# Designing an antibody Fv against KhpA

The target was the bacterial RNA-binding protein KhpA: MRYFLELVLQRLIRHPDDVDLRQIEETGHTTFQISVHPEDIGRVIGRNGKTINAIRGVLNAAGSRSDTRVTVQLFENSAA

The starting Fv, numbered sequentially along each chain, was: VH: QVQLQESGPGLVKPSETLSLTCTVSGFSITKYNVHWVRQAPGKGLEWLGVISHKGYTQYNTPFTSRLTISVDTSKNQFSLKLSSVTAADTAVYYCARAYGVTLSHWGQGTLVTVSS VL: EIVLTQSPDFQSVTPKEKVTITCRASQSINDYLHWYQQKPDQSPKLLIKHASELASGIPSRFSGSGSGTDFTLTINSLEAEDAATYYCQQFLSTHYTFGQGTKLEIK

Structure prediction before any mutation:
């Protein structure tokens, strides 16, 4: 799951050095928390959230084979 | 053990800036996000925003122009600033810790009254 | 923004009865919904995770169900200590929202 998410992000983003991907494991649940360069946020979300929801769909399909629920969170305000 | 404690002035004048601090202990801030949630007297819970341990934020839409959430990792402190307050901002303010997606640990809350 | 609408807003209930509270989302949120219990003058307490999983230390009389847009919290045999306000909360994204709350009082 993590490797797949990293590959997808590499194809979507233009600032790979600014990616922060945190993986949190709990029994039966995996959470990925993503921060990207401000210019990449729209690419990861997609129009009406379609891209991020597609990512969620694929990761949950993969996780269901291992009885694991997957949550994907993206920080949309990259303020400093 | 795990503790979150909100602090700040209980009374703020209209048009001024509300400033609160959430002091945390008993956990590593590098593993957790902190959320701010408020509750007007007799009303429901209203999510304000979240900050990651690296300072990335997400704010509730009505507050994007007035709200700033920040973190000082050296002090184990999270801060909330809400500018241009009105009586509608009178509420109990909570900070809460999230490991993953659950708000499992909450502070006691602090009442802030906006009044002349 | 994902709006969560709870029903009813308020219910006066008798001990030992079965109580059902609903939460409807303005769009599909899969099972990405939590339930919280808040007693007067207390902080909210996590009750149900991921629509149907009891949080640690929560009595088995509580249960949750649903997926997509329609969710239910059930208390199978109400106890006096269950008098509280209940909130649903979605976590589909980092932008959380809460339902408006359902207050239960004991008759």

All structures and binding outcomes here were computed, and none was measured experimentally.

## Design 1: VH glycine 100 to alanine

When glycine 100 was mutated to alanine in CDR-H3, predicted affinity rose sharply over the starting Fv. Glycine had only grazed the target's strands. Alanine packed against target Ile24 and Thr31, and its backbone hydrogen-bonded to target Gln33. The added methyl group probably filled a small gap, although contacts also shifted elsewhere, with VL Tyr32 gaining target Arg56 and Thr71. This design became the current lead.

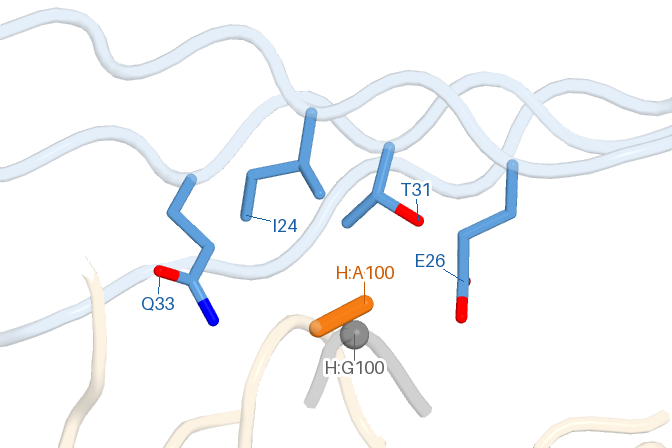
VH glycine 100 to alanine, with the old residue gray, the new one orange, and target Ile24, Glu26, Thr31 and Gln33 blue. Here and below, any dashes link polar atoms that lie close in one sampled model; the description keeps to bonds found in a majority of the models.

## Design 2: VL histidine 50 to tryptophan

With histidine 50 mutated to tryptophan in CDR-L2, modelled association was disfavored relative to the current lead. Either ring rested against target His29, but VH Ser52, His53 and Lys54 lost their packing on target Phe75, Arg22 and Asp20. The larger ring may have shifted how the whole Fv sat. Histidine stayed.

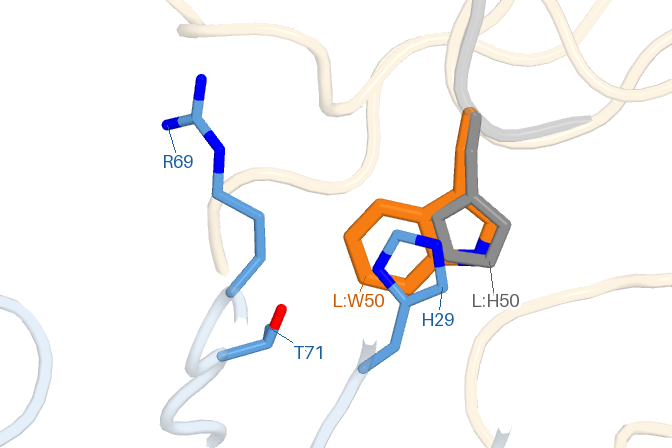
VL histidine 50 to tryptophan near target His29, Arg69 and Thr71, with the old binder overlaid on the new pose.

## Design 3: VL asparagine 30 to tyrosine

The affinity prediction for asparagine 30 to tyrosine, in CDR-L1, was a decline from the current lead. Asparagine had hydrogen-bonded to target Asn53, whereas tyrosine only brushed target Asn60. VL Tyr32 also lost target Arg56, and VH Ala100 lost its bond to target Gln33. A compact polar group seemed better suited to this helix, and asparagine was kept.

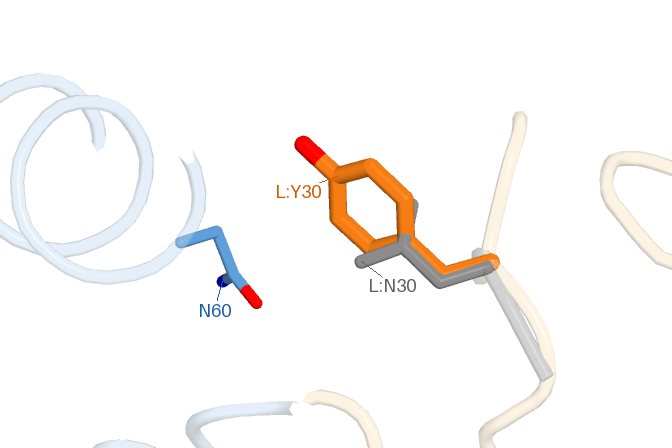
VL asparagine 30 to tyrosine near target Asn60, with the old binder overlaid on the new pose.

## Design 4: VL leucine 92 to glutamate

Leucine 92 to glutamate, in CDR-L3, appeared inconsequential for predicted binding. Leucine had made only glancing contacts, while glutamate engaged target Arg56 through packing, a backbone hydrogen bond and a salt bridge. The cost of stripping water from the charges may have cancelled the gain. The mutation was not carried forward.

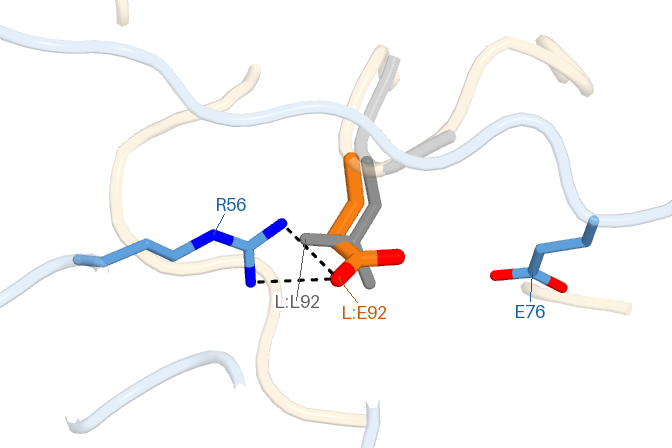
VL leucine 92 to glutamate, with target Arg56 and Glu76.

## Design 5: VL tyrosine 32 to aspartate

Tyrosine 32 to aspartate, in CDR-L1, left the modelled hold on the target looser than the current lead's. Tyrosine had packed against target Arg56 and Thr71 and hydrogen-bonded to Arg56 and the target Val72 backbone. Aspartate retained only Thr71, through packing and a new hydrogen bond, and was probably too short to span the site. Tyrosine stayed.

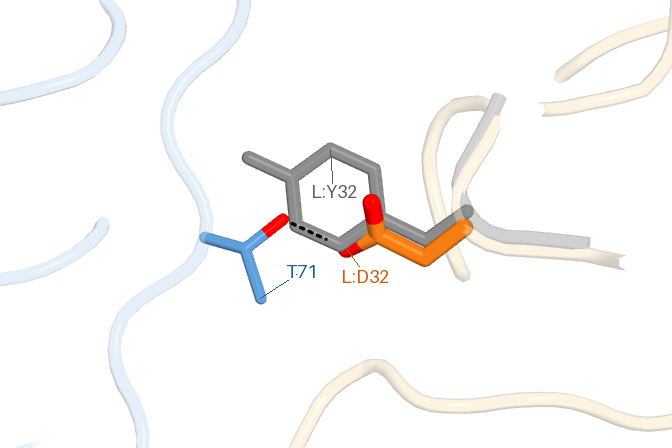
VL tyrosine 32 to aspartate near target Thr71, with the old binder overlaid on the new pose.

## Design 6: VH glutamine 58 to proline

With glutamine 58 mutated to proline in CDR-H2, computed binding held steady. Glutamine had skimmed target Phe75 and Glu76, and proline settled against Phe75. Its nonpolar ring was a reasonable partner for an aromatic side chain but brought no evident advantage, so the current lead was unchanged.

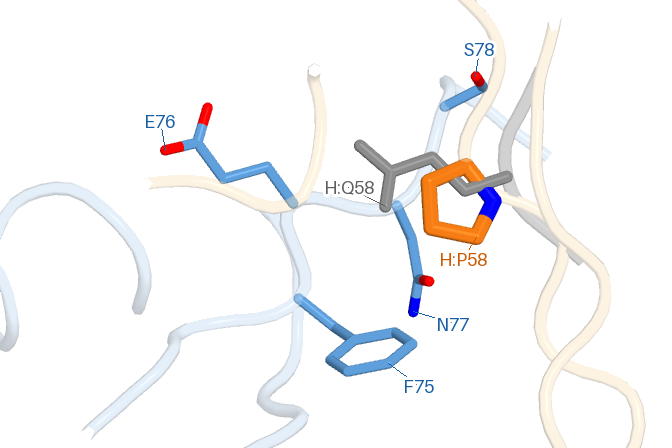
VH glutamine 58 to proline, with target Phe75, Glu76, Asn77 and Ser78.

## Design 7: VH tyrosine 56 to aspartate

When tyrosine 56 was mutated to aspartate in CDR-H2, predicted affinity fell. Tyrosine had lain against target Asn77, while aspartate formed a salt bridge with target Arg22. Meanwhile VH Lys31 and His53 lost their contacts with that arginine, and VH Lys54 stopped packing on target Asp20. The new charge pair apparently displaced more than it supplied, and it was dropped.

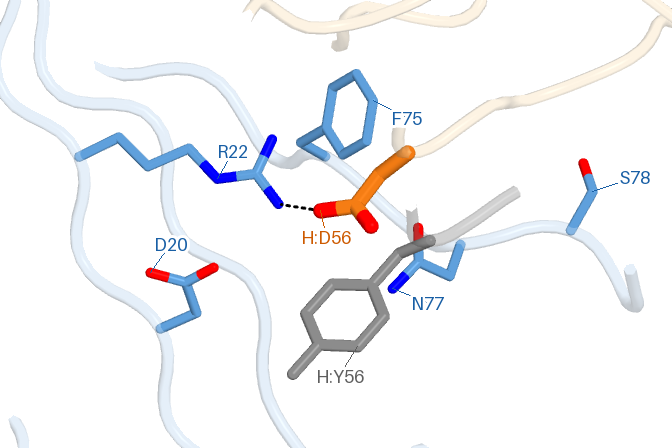
VH tyrosine 56 to aspartate, with target Asp20, Arg22, Phe75, Asn77 and Ser78.

## Design 8: VL glutamate 53 to tyrosine

For the Fv carrying glutamate 53 to tyrosine in CDR-L2, modelled association was strongly disfavored relative to the current lead. Glutamate had packed against and hydrogen-bonded to target His29, and formed a salt bridge with target Arg69. Tyrosine merely leaned on Arg69. This patch seemed to prefer a carboxylate to a neutral ring, and glutamate was retained.

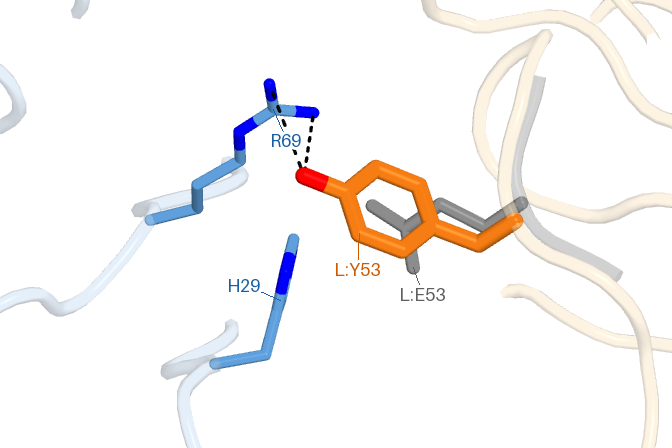
VL glutamate 53 to tyrosine, with target His29 and Arg69.

## Design 9: VL tyrosine 32 to lysine

The affinity prediction for tyrosine 32 to lysine, in CDR-L1, was a steep decline from the current lead. The variant could not be placed reliably on the target, so its contacts were unknown. Removing the ring that had packed on target Arg56 and Thr71, and putting a positive charge near that arginine, were plausible causes. Tyrosine was kept.

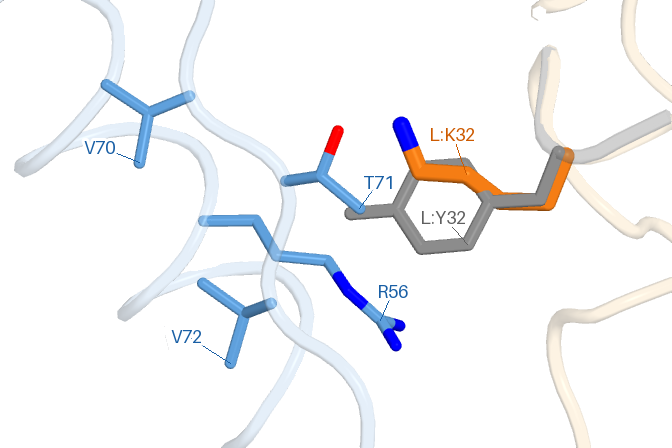
VL tyrosine 32 to lysine near target Arg56, Val70, Thr71 and Val72, with the variant overlaid on the earlier design's pose.

## Design 10: VH histidine 53 to tyrosine

Histidine 53 to tyrosine, in CDR-H2, appeared beneficial to predicted binding. Tyrosine preserved histidine's packing against target Arg22 and added a hydrogen bond to target Asp20, while VH Gln58 gained packing on target Glu76. The longer side chain probably let its hydroxyl reach the carboxylate while its ring stayed on the arginine. This design, which also carried VH Ala100, became the current lead.

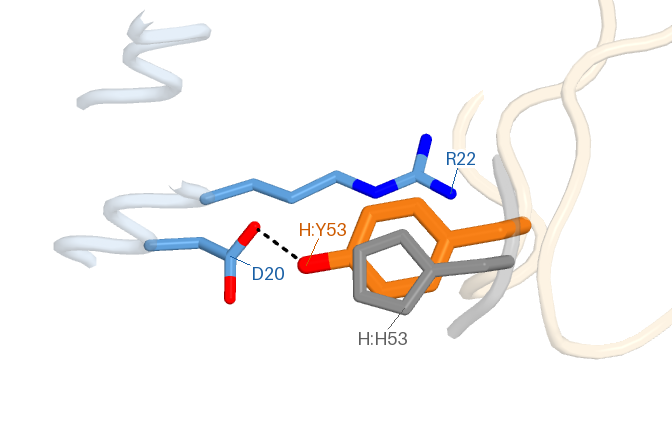
VH histidine 53 to tyrosine, with target Asp20 and Arg22.

## Design 11: VH alanine 100 to glycine

Alanine 100 to glycine, a reversion in CDR-H3, loosened the modelled hold on the target. The backbone hydrogen bond to target Gln33 survived, but packing against target Ile24 and Thr31 disappeared, as did the bond from VL Asn30 to target Asn53. This supported the inference that the methyl group itself mattered. Alanine remained in the current lead.

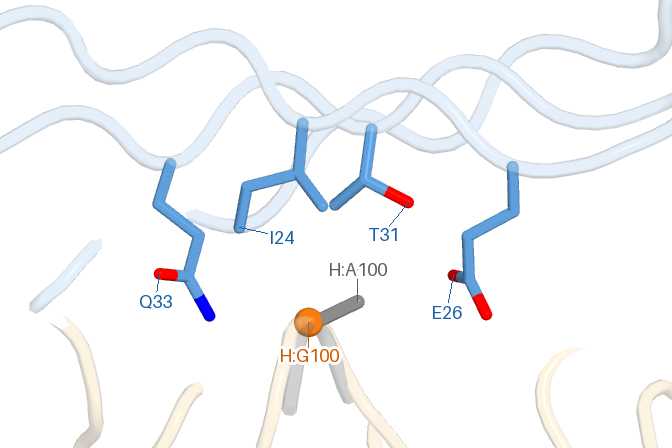
VH alanine 100 to glycine, with target Ile24, Glu26, Thr31 and Gln33.

## Design 12: VL tyrosine 96 to phenylalanine

With tyrosine 96 mutated to phenylalanine in CDR-L3, computed binding stayed level with the current lead. Both rings made only slight contact with target Gln73, suggesting that the hydroxyl was dispensable. VL Phe91 gained packing on target Thr71 without evident benefit, and the mutation was not adopted.

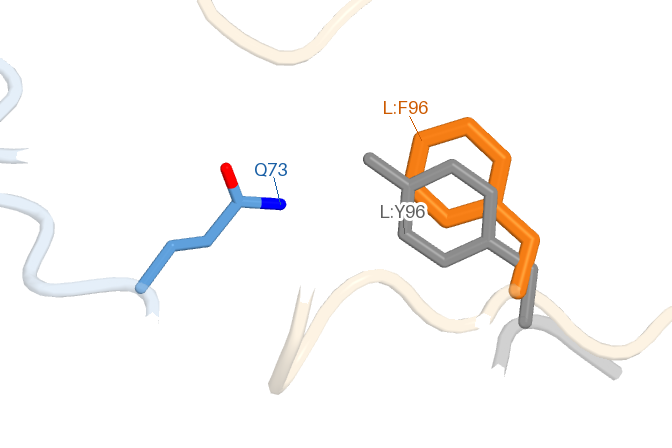
VL tyrosine 96 to phenylalanine, with target Gln73.

## Design 13: VH tyrosine 99 to phenylalanine

When tyrosine 99 was mutated to phenylalanine in CDR-H3, predicted affinity fell sharply. Both rings packed against target Ile24 and Glu26, and VH Asn33 even gained a hydrogen bond to target Gln33. The contacts did not explain why removing the hydroxyl cost so much. Tyrosine stayed.

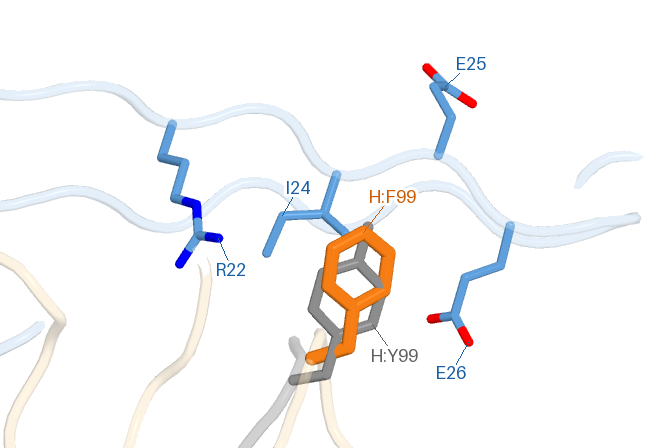
VH tyrosine 99 to phenylalanine, with target Arg22, Ile24, Glu25 and Glu26.

## Design 14: VL asparagine 30 to histidine

For the Fv carrying asparagine 30 to histidine in CDR-L1, modelled association was on par with the current lead. Histidine maintained the hydrogen bond to target Asn53 that tyrosine had lost, suggesting that its polar ring could stand in for the amide. The current lead kept asparagine.

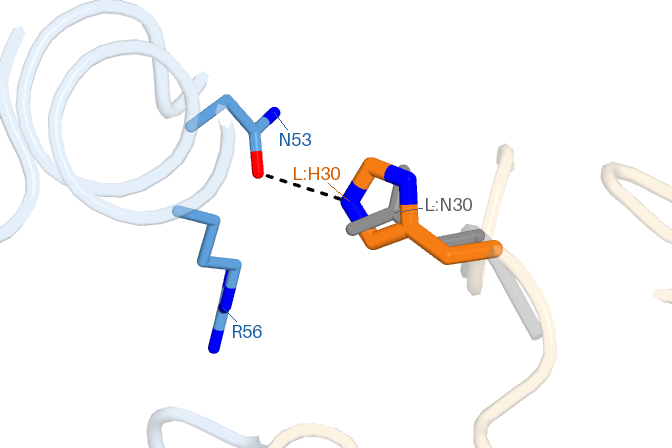
VL asparagine 30 to histidine, with target Asn53 and Arg56.

## Design 15: VL tyrosine 32 to aspartate

The affinity prediction for tyrosine 32 to aspartate, now alongside VH Tyr53, was a decline from the current lead. Aspartate offered only a hydrogen bond to target Thr71, giving up the ring's packing and the bonds to target Arg56 and Val72. VH Tyr53 also lost its bond to target Asp20. New VH backbone bonds to target Asn77 apparently could not compensate, and the mutation was dropped.

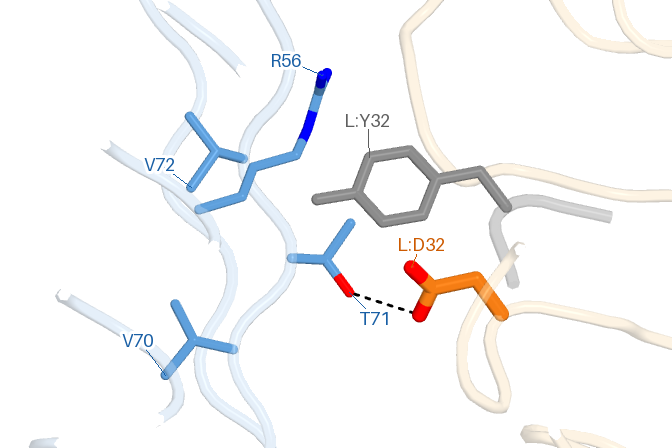
VL tyrosine 32 to aspartate, with target Arg56, Val70, Thr71 and Val72.

## Design 16: VH lysine 54 to glutamate

With lysine 54 mutated to glutamate in CDR-H2, computed binding deteriorated greatly versus the current lead. Lysine had packed against target Asp20 and formed a salt bridge with it. Glutamate put a negative charge beside that aspartate, which also lost its hydrogen bond from VH Tyr53. Exchanging attraction for repulsion was the likely cause. Lysine was retained.

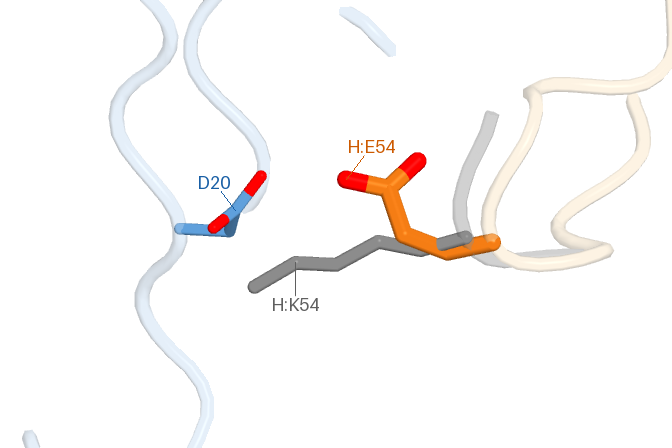
VH lysine 54 to glutamate, with target Asp20.

## What KhpA wanted from a binder

Design 10 was the best overall, combining VH glycine 100 to alanine with VH histidine 53 to tyrosine. Its predicted binding was far better than the starting Fv's, although confidence in the modelled interface was moderate.

Its sequence was: VH: QVQLQESGPGLVKPSETLSLTCTVSGFSITKYNVHWVRQAPGKGLEWLGVISYKGYTQYNTPFTSRLTISVDTSKNQFSLKLSSVTAADTAVYYCARAYAVTLSHWGQGTLVTVSS VL: EIVLTQSPDFQSVTPKEKVTITCRASQSINDYLHWYQQKPDQSPKLLIKHASELASGIPSRFSGSGSGTDFTLTINSLEAEDAATYYCQQFLSTHYTFGQGTKLEIK

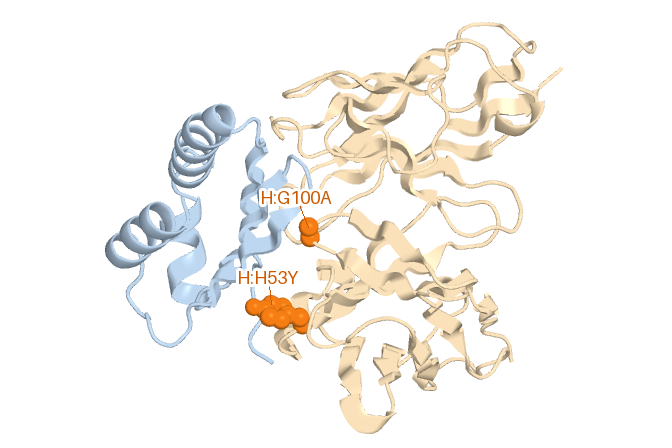
The final complex, with the target pale blue, the binder pale orange, and the side chains that differ from the start as orange spheres.

In VH, the predictions favored alanine over glycine at 100, against target Ile24 and Thr31. Around target Asp20 and Arg22, they favored a hydrogen-bonding ring at 53 and a positive charge at 54. They also preferred tyrosine at 56, along the target loop containing Phe75 and Asn77, and at 99, where the hydroxyl mattered for unexplained reasons.

In VL, they favored tyrosine at 32 to span target Arg56, Thr71 and Val72, and histidine at 50 and glutamate at 53 beside target His29. Position 30 suited asparagine or histidine, either of which could bond to target Asn53. The mutations tried at VL 92, VL 96 and VH 58 made little difference.

The predictions argued against an acid beside target Asp20, charged replacements for VL Tyr32, aspartate at VH 56, and bulky rings at VL 30, 50 and 53. New salt bridges did not by themselves improve modelled binding. The gains came from modest extensions of residues already touching the target.